A phenylalanine, set in a loop near a run of acidic side chains, marks this site on an archaeal YhbY family RNA-binding protein. The binder is a nanobody, numbered sequentially along its chain. Every structure and every effect on binding described here is computed, not measured.

Target: MSSVPDRVLKQAKSREFHPSVRIGKSGLTDTVIEEVVNQLKSRELVKVKMNKGLFEREQRSEVWSYIANETKSTLVLQRGNIGVLWRS

Starting nanobody: QVQLVESGGGSVQAGGSLRLSCAASGKIKRIKAFGWFRQAPGKEREGVAALDLVGGRTYYADSVKGRFTVSLDNAKNTVYLQMNSLKPEDTALYYCAARDGLKYDYLDESDVDYWGQGTQVTVSA

Structure prediction before any mutation:
Amino acid sequence: MSSVPDRVLKQAKSREFHPSVRIGKSGLTDTVIEEVVNQLKSRELVKVKMNKGLFEREQRSEVWSYIANETKSTLVLQRGNIGVLWRS
Amino acid sequence: QVQLVESGGGSVQAGGSLRLSCAASGKIKRIKAFGWFRQAPGKEREGVAALDLVGGRTYYADSVKGRFTVSLDNAKNTVYLQMNSLKPEDTALYYCAARDGLKYDYLDESDVDYWGQGTQVTVSA
């Protein structure tokens, strides 16, 4: 179990923290992975939003876990079509 | 940049079995899903089976569930379609397919990025 600081959890849940990466009509591609990696070079947290209907409900957790693994980051929030990745 | 080469097609009597193979080469690391599609004479091409490489899930058209199995040999980068209990209605040109992007509806050809040439399957009564 990774230790996520309270400040990170608070920031991840903030209403003022808006998505900066979107998974659009092309779905989960390497371009999405590369964009998250690039943003994590200069940001500690990246919020990703999936377009509605891209995945079935049970698939979404698998997709978020895959993104975290491929970007070498930690998934600190997962809520439906929203995920927050943390550079620990 | 991805090439897909099918093999294993042929003629068989109803009730028989065939295994199709699809060797993938090129820049295959970006592929998120493989699939098999088929086109019978005078019909639209339709999705048959798919394999999601992110979560490992398989999907099948209702007409082939329980008879066909899709699988992948990672070491050989080869996708298989095991077809059992074949029926004359399964007669078609079978295509291997691959996608760079993962999203729902794996049997929709509009999201396919790479196609093979096709291999003919003929099932006689």

That phenylalanine is the target's Phe55. It lies with Leu28 and Leu54 in loops, beside helices carrying Asp30, Gln59, Glu62 and Tyr66. Each mutant is compared with the parent, the best design so far. Mutations are always in the binder.

## Mutant 1

Q: What happens with Arg57 to Val in CDR2 and Leu102 to Ile in CDR3?

A: The modelled interface deteriorates sharply, leaving no reliable pose. In the parent, Arg57 forms a salt bridge with the target's Glu62, while Leu102 rests against its Leu28 and Phe55. Valine has no charge and isoleucine branches nearer the backbone, so either could be responsible.

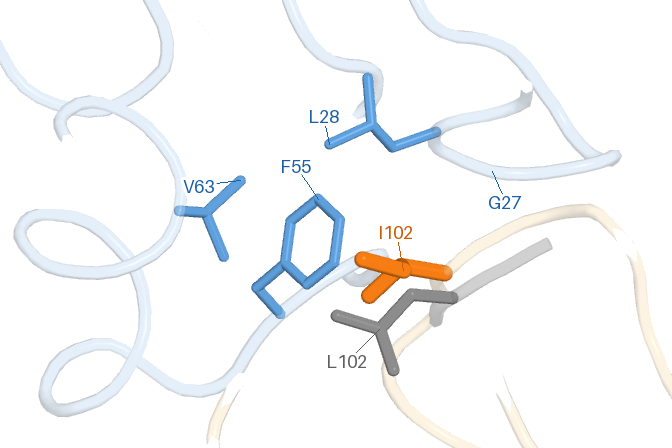
Leu102 to Ile near target Leu28 and Phe55, with the old side chain gray, the new one orange and target residues blue. Here and below, any dashes link polar atoms that lie close in one sampled model; the text goes by what most predictions agree on, which may be fewer bonds.

## Mutant 2

Q: How does Lys32 to Asn, in CDR1, fare?

A: It is strongly disfavored by the calculation, and its placement becomes uncertain. Lys32 pairs with the target's Asp30 and lies against its Tyr66. Short, neutral asparagine probably replaces neither role.

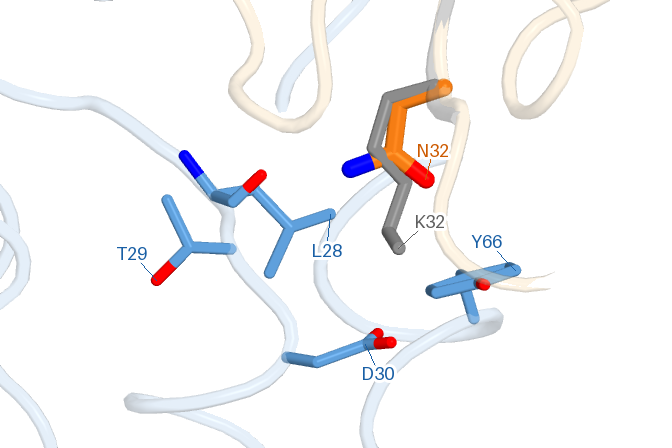
Lys32 to Asn, overlaid on the parent's pose, near target Asp30 and Tyr66.

## Mutant 3

Q: What about Lys32 to Tyr with Leu102 to Asn?

A: This mutant is predicted to bind far more weakly, with no dependable pose. Tyrosine removes the charge facing the target's Asp30, and asparagine puts a polar group where leucine meets hydrophobic Leu28 and Phe55. Their effects cannot be separated.

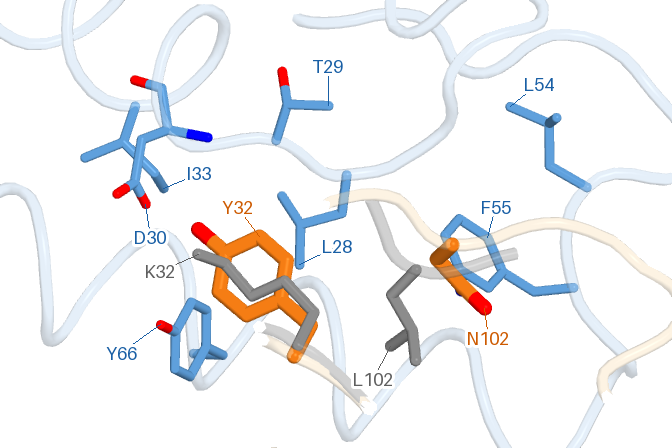
Lys32 to Tyr and Leu102 to Asn, overlaid on the parent's pose, near target Leu28, Asp30, Phe55 and Tyr66.

## Mutant 4

Q: What does Arg57 to Asn do alone?

A: The calculation heavily disfavors it and finds no convincing arrangement. Asparagine lacks arginine's reach and charge, suggesting that the salt bridge to the target's Glu62 helps anchor the nanobody.

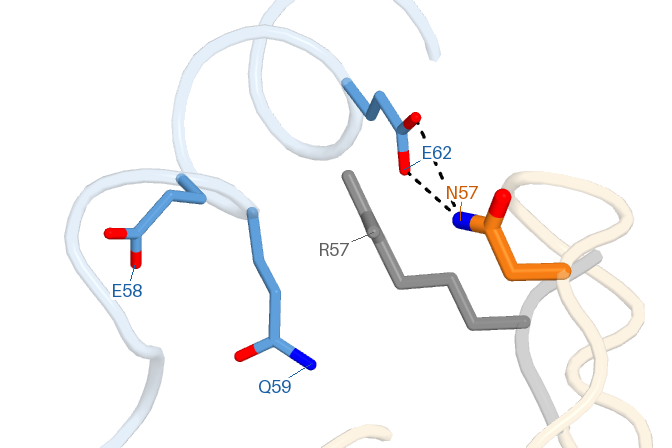
Arg57 to Asn near target Gln59 and Glu62.

## Mutant 5

Q: What follows from Leu102 to Tyr?

A: Predicted binding is much weaker, and the pose is unresolved. Leu102 makes a backbone hydrogen bond with the target's Leu28 and nestles against Leu28 and Phe55. Tyrosine's hydroxyl-tipped ring may suit this oily patch poorly.

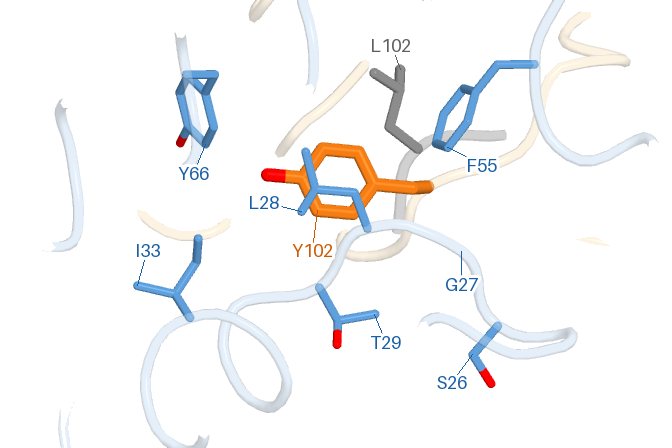
Leu102 to Tyr, overlaid on the parent's pose, near target Leu28 and Phe55.

## Mutant 6

Q: How do Lys32 to Met, Leu102 to Met and, also in CDR3, Tyr106 to Thr combine?

A: The modelled interface deteriorates greatly, with no trustworthy pose. Met32 cannot form a salt bridge with the target's Asp30, Met102 is more flexible than leucine, and Thr106 is probably too short to keep tyrosine's hydrogen bond to the target's Gln59. No single cause is isolated.

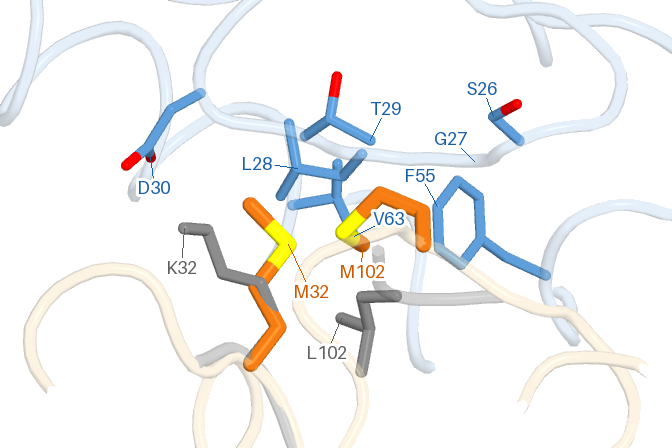
Lys32 to Met and Leu102 to Met, overlaid on the parent's pose, near target Leu28, Asp30 and Phe55.

## Mutant 7

Q: What does Tyr104 to Arg, in CDR3, do?

A: The modelled interface improves, and this mutant becomes the parent. Tyr104 lies against the target's Phe55 and Glu56 and hydrogen-bonds, backbone to backbone, with its Leu54. Arginine keeps that bond, runs along Gly53, Leu54 and Phe55, and forms a salt bridge with Glu56. Complementing that negative charge likely explains the gain.

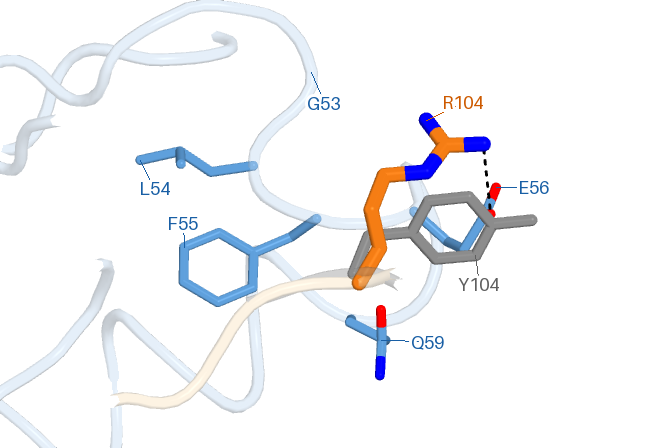
Tyr104 to Arg near target Leu54, Phe55 and Glu56.

## Mutant 8

Q: What comes of Lys29 to Arg and Arg30 to Ser in CDR1, with Gly101 to Ala in CDR3?

A: The calculation favors the combination, and all three are carried forward. Lys29 only grazes the target's Asp30, whereas Arg29 forms a salt bridge with its Glu70. Ser30 and Ala101 remain marginal contacts, like their predecessors, though alanine may stiffen the loop. The binder's Asp52 also gains a hydrogen bond to the target's Gln59. Credit cannot be assigned from this mutant alone.

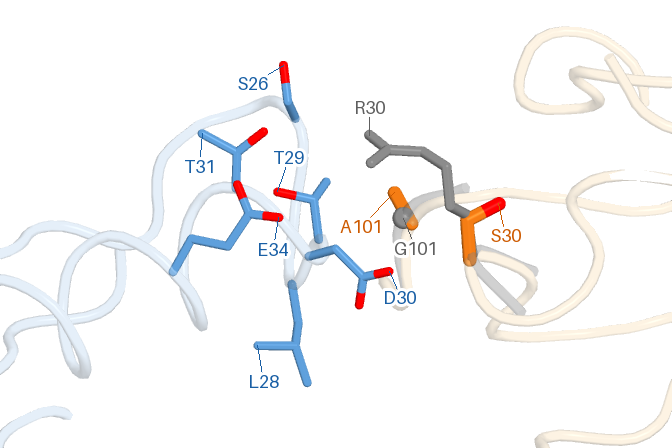
Arg30 to Ser and Gly101 to Ala near target Ser26, Leu28, Thr29 and Asp30.

## Mutant 9

Q: What if Arg29 to Lys reverses one of those mutations?

A: Predicted binding is essentially unchanged, and the parent keeps Arg29. The bridge to the target's Glu70 gives way to a faint touch on Asp30, so it apparently contributes little. The earlier gain more likely involves Ser30, Ala101 or both.

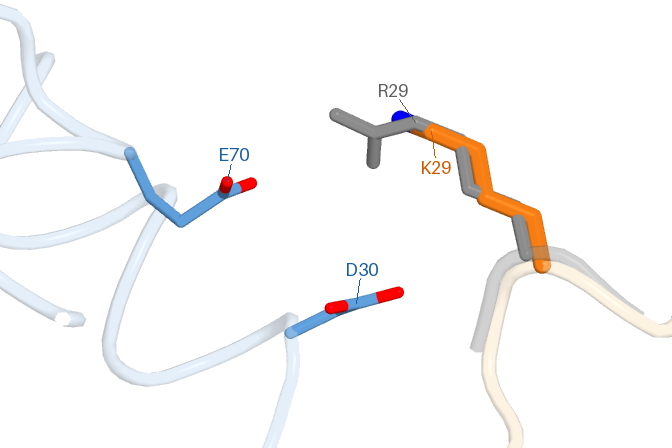
Arg29 to Lys near target Asp30 and Glu70.

## Mutant 10

Q: How do Arg29 to His, Ser30 to Thr and Leu102 to Tyr fare together?

A: They are strongly disfavored by the calculation. Tyr102 keeps leucine's contacts, reaches the target's Val63 and hydrogen-bonds to its Gln59, while the binder's Asp52 loses its bond to Gln59. His29 gives up the Glu70 bridge, and Thr30 stays peripheral. These contacts do not explain so large a drop, though tyrosine's earlier result makes it a suspect.

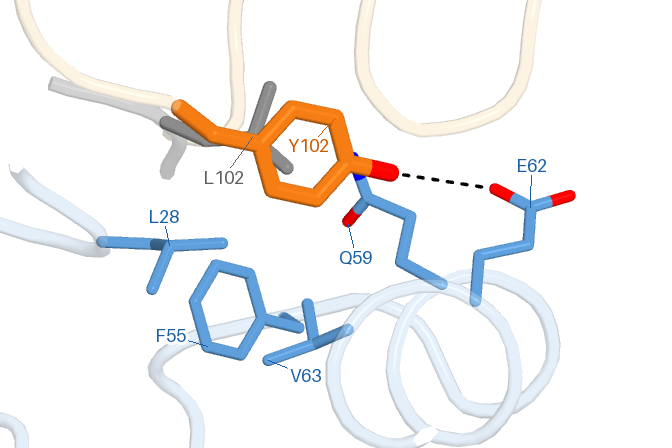
Leu102 to Tyr near target Leu28, Phe55, Gln59 and Val63.

## Mutant 11

Q: What is the effect of Lys103 to Leu, in CDR3?

A: The mutant is predicted to bind more weakly. Lys103 hydrogen-bonds to the backbone of the target's Lys25 and touches Gly27. Leucine lies against Ser26 and Gly27, but its side chain cannot donate that bond, the probable reason for the loss.

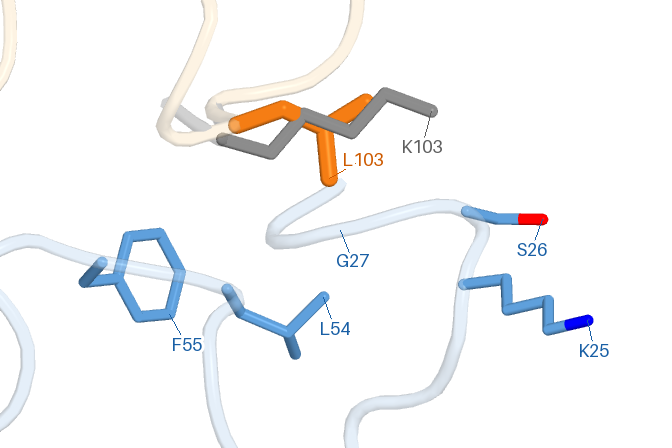
Lys103 to Leu near target Lys25, Ser26 and Gly27.

## Mutant 12

Q: What do the CDR3 mutations Asp100 to Glu and Leu102 to Phe bring?

A: Binding is predicted to be tighter, making this the new parent. Phe102 retains the backbone bond to the target's Leu28 and the contacts with Leu28 and Phe55, and extends to Val63. Glu100, like aspartate, only skims the target. The binder's Asp52 loses its Gln59 bond but also its unfavorable closeness to the target's Glu62. A nonpolar ring filling the patch is a plausible cause, though Phe102 is not tested alone.

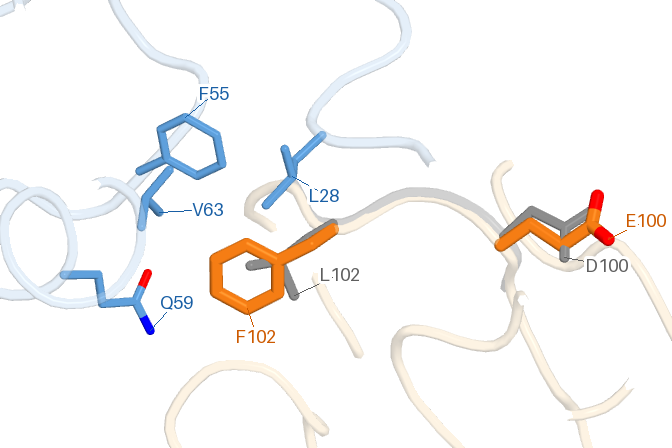
Asp100 to Glu and Leu102 to Phe near target Leu28, Phe55 and Val63.

## Mutant 13

Q: How does Lys103 to Leu behave in this parent?

A: The modelled interface deteriorates markedly. Leucine keeps lysine's contacts with the target's Gly27 and Leu54 and adds Ser26, but the hydrogen bond to the Lys25 backbone disappears again. Extra packing here and elsewhere does not seem to compensate.

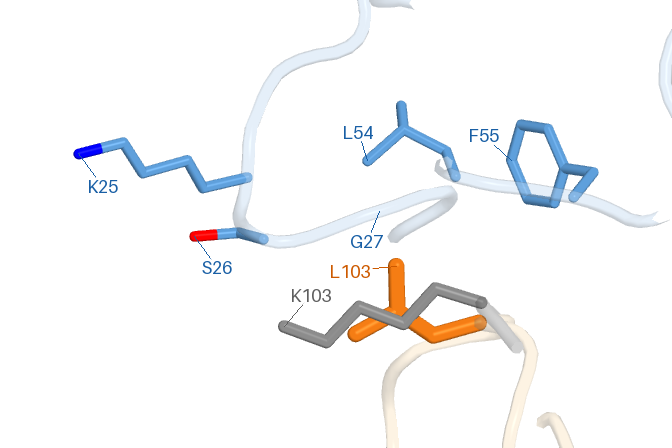
Lys103 to Leu near target Lys25, Ser26, Gly27 and Leu54.

## Mutant 14

Q: What about Tyr59 to Gly in CDR2, with Glu100 to His and Phe102 to Trp?

A: The calculation disfavors this set. Gly59 loses tyrosine's hydrogen bond to the target's Gln59, and His100 stays marginal. Trp102 spreads onto the target's Glu62 and Tyr66, while the binder's Arg57 and Lys32, respectively, stop packing against them. The larger ring may crowd its neighbors, but the missing tyrosine could matter as much.

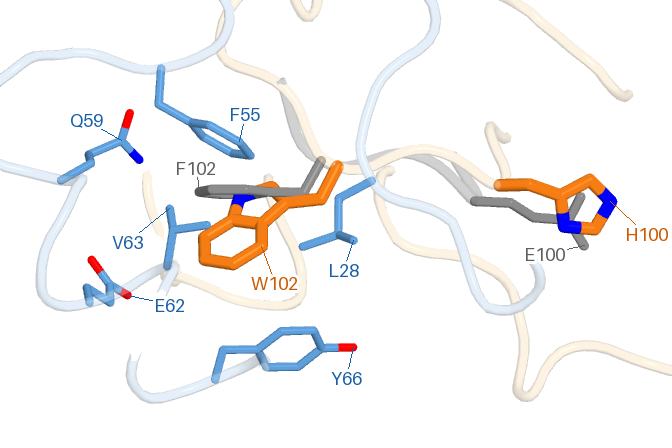
Glu100 to His and Phe102 to Trp near target Leu28, Phe55, Glu62 and Tyr66.

## Mutant 15

Q: What results from Arg57 to Ser with Lys103 to Leu?

A: Much weaker binding is predicted. Ser57 merely brushes the target's Glu62, losing the salt bridge, and the binder's Asp52 again sits near that like charge. Leu103 lacks the bond to the target's Lys25. Since Leu103 alone is very costly, serine's share is unclear.

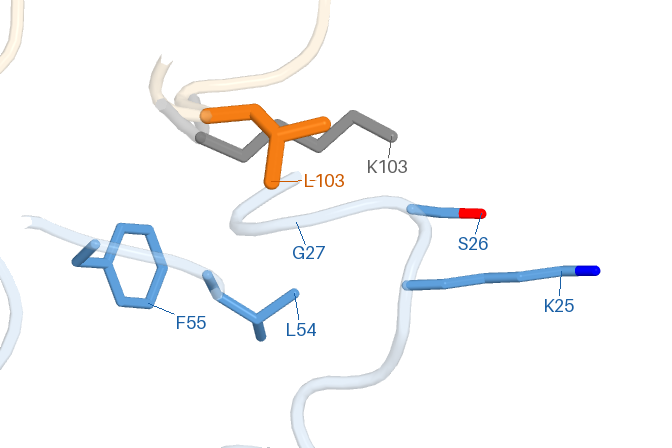
Lys103 to Leu near target Lys25, Gly27 and Leu54.

## Mutant 16

Q: How do Arg57 to Ser, Phe102 to Leu and Lys103 to Leu act together?

A: The modelled interface deteriorates severely, and no credible pose remains. The side chains that bond to the target's Glu62 and Lys25 are gone, as is the ring reaching its Val63. Compared with the previous mutant, this hints that Phe102 helps hold the pose.

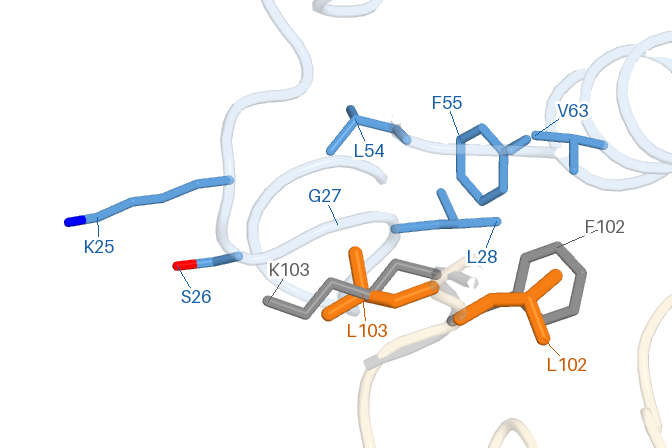
Phe102 to Leu and Lys103 to Leu near target Lys25, Leu28, Phe55 and Val63.

## What the target asks of a binder

Mutant 12 is the best overall, with a confidently modelled interface that the calculation favors far above the starting one. It carries Arg29, Ser30, Glu100, Ala101, Phe102 and Arg104.

Final nanobody: QVQLVESGGGSVQAGGSLRLSCAASGKIRSIKAFGWFRQAPGKEREGVAALDLVGGRTYYADSVKGRFTVSLDNAKNTVYLQMNSLKPEDTALYYCAAREAFKRDYLDESDVDYWGQGTQVTVSA

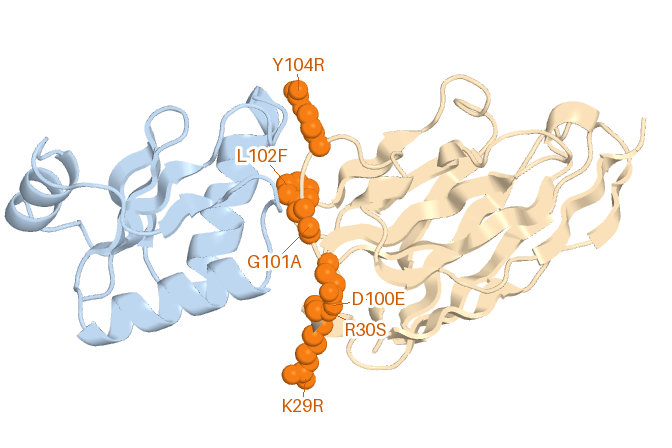
The final complex, target pale blue and binder pale orange, with side chains that differ from the start as orange spheres.

The predictions favor a hydrophobic center surrounded by long, positively charged side chains. At the center, binder position 102 does best with phenylalanine, in the company of Glu100, against the target's Leu28, Phe55 and Val63. Around it, the binder's Lys32, Arg57 and Arg104 pair with the target's Asp30, Glu62 and Glu56, and Lys103 donates a hydrogen bond to the target's Lys25 backbone.

The favored designs also keep backbone bonds from positions 102 and 104 to the target's Leu28 and Leu54, and hydrogen bonds from Tyr59 and Tyr106 to its Gln59, although neither tyrosine is tested alone. Position 29 accepts lysine or arginine.

The calculation argues against short, neutral side chains at 32 or 57, leucine at 103 and tyrosine at 102, even where such changes add contacts.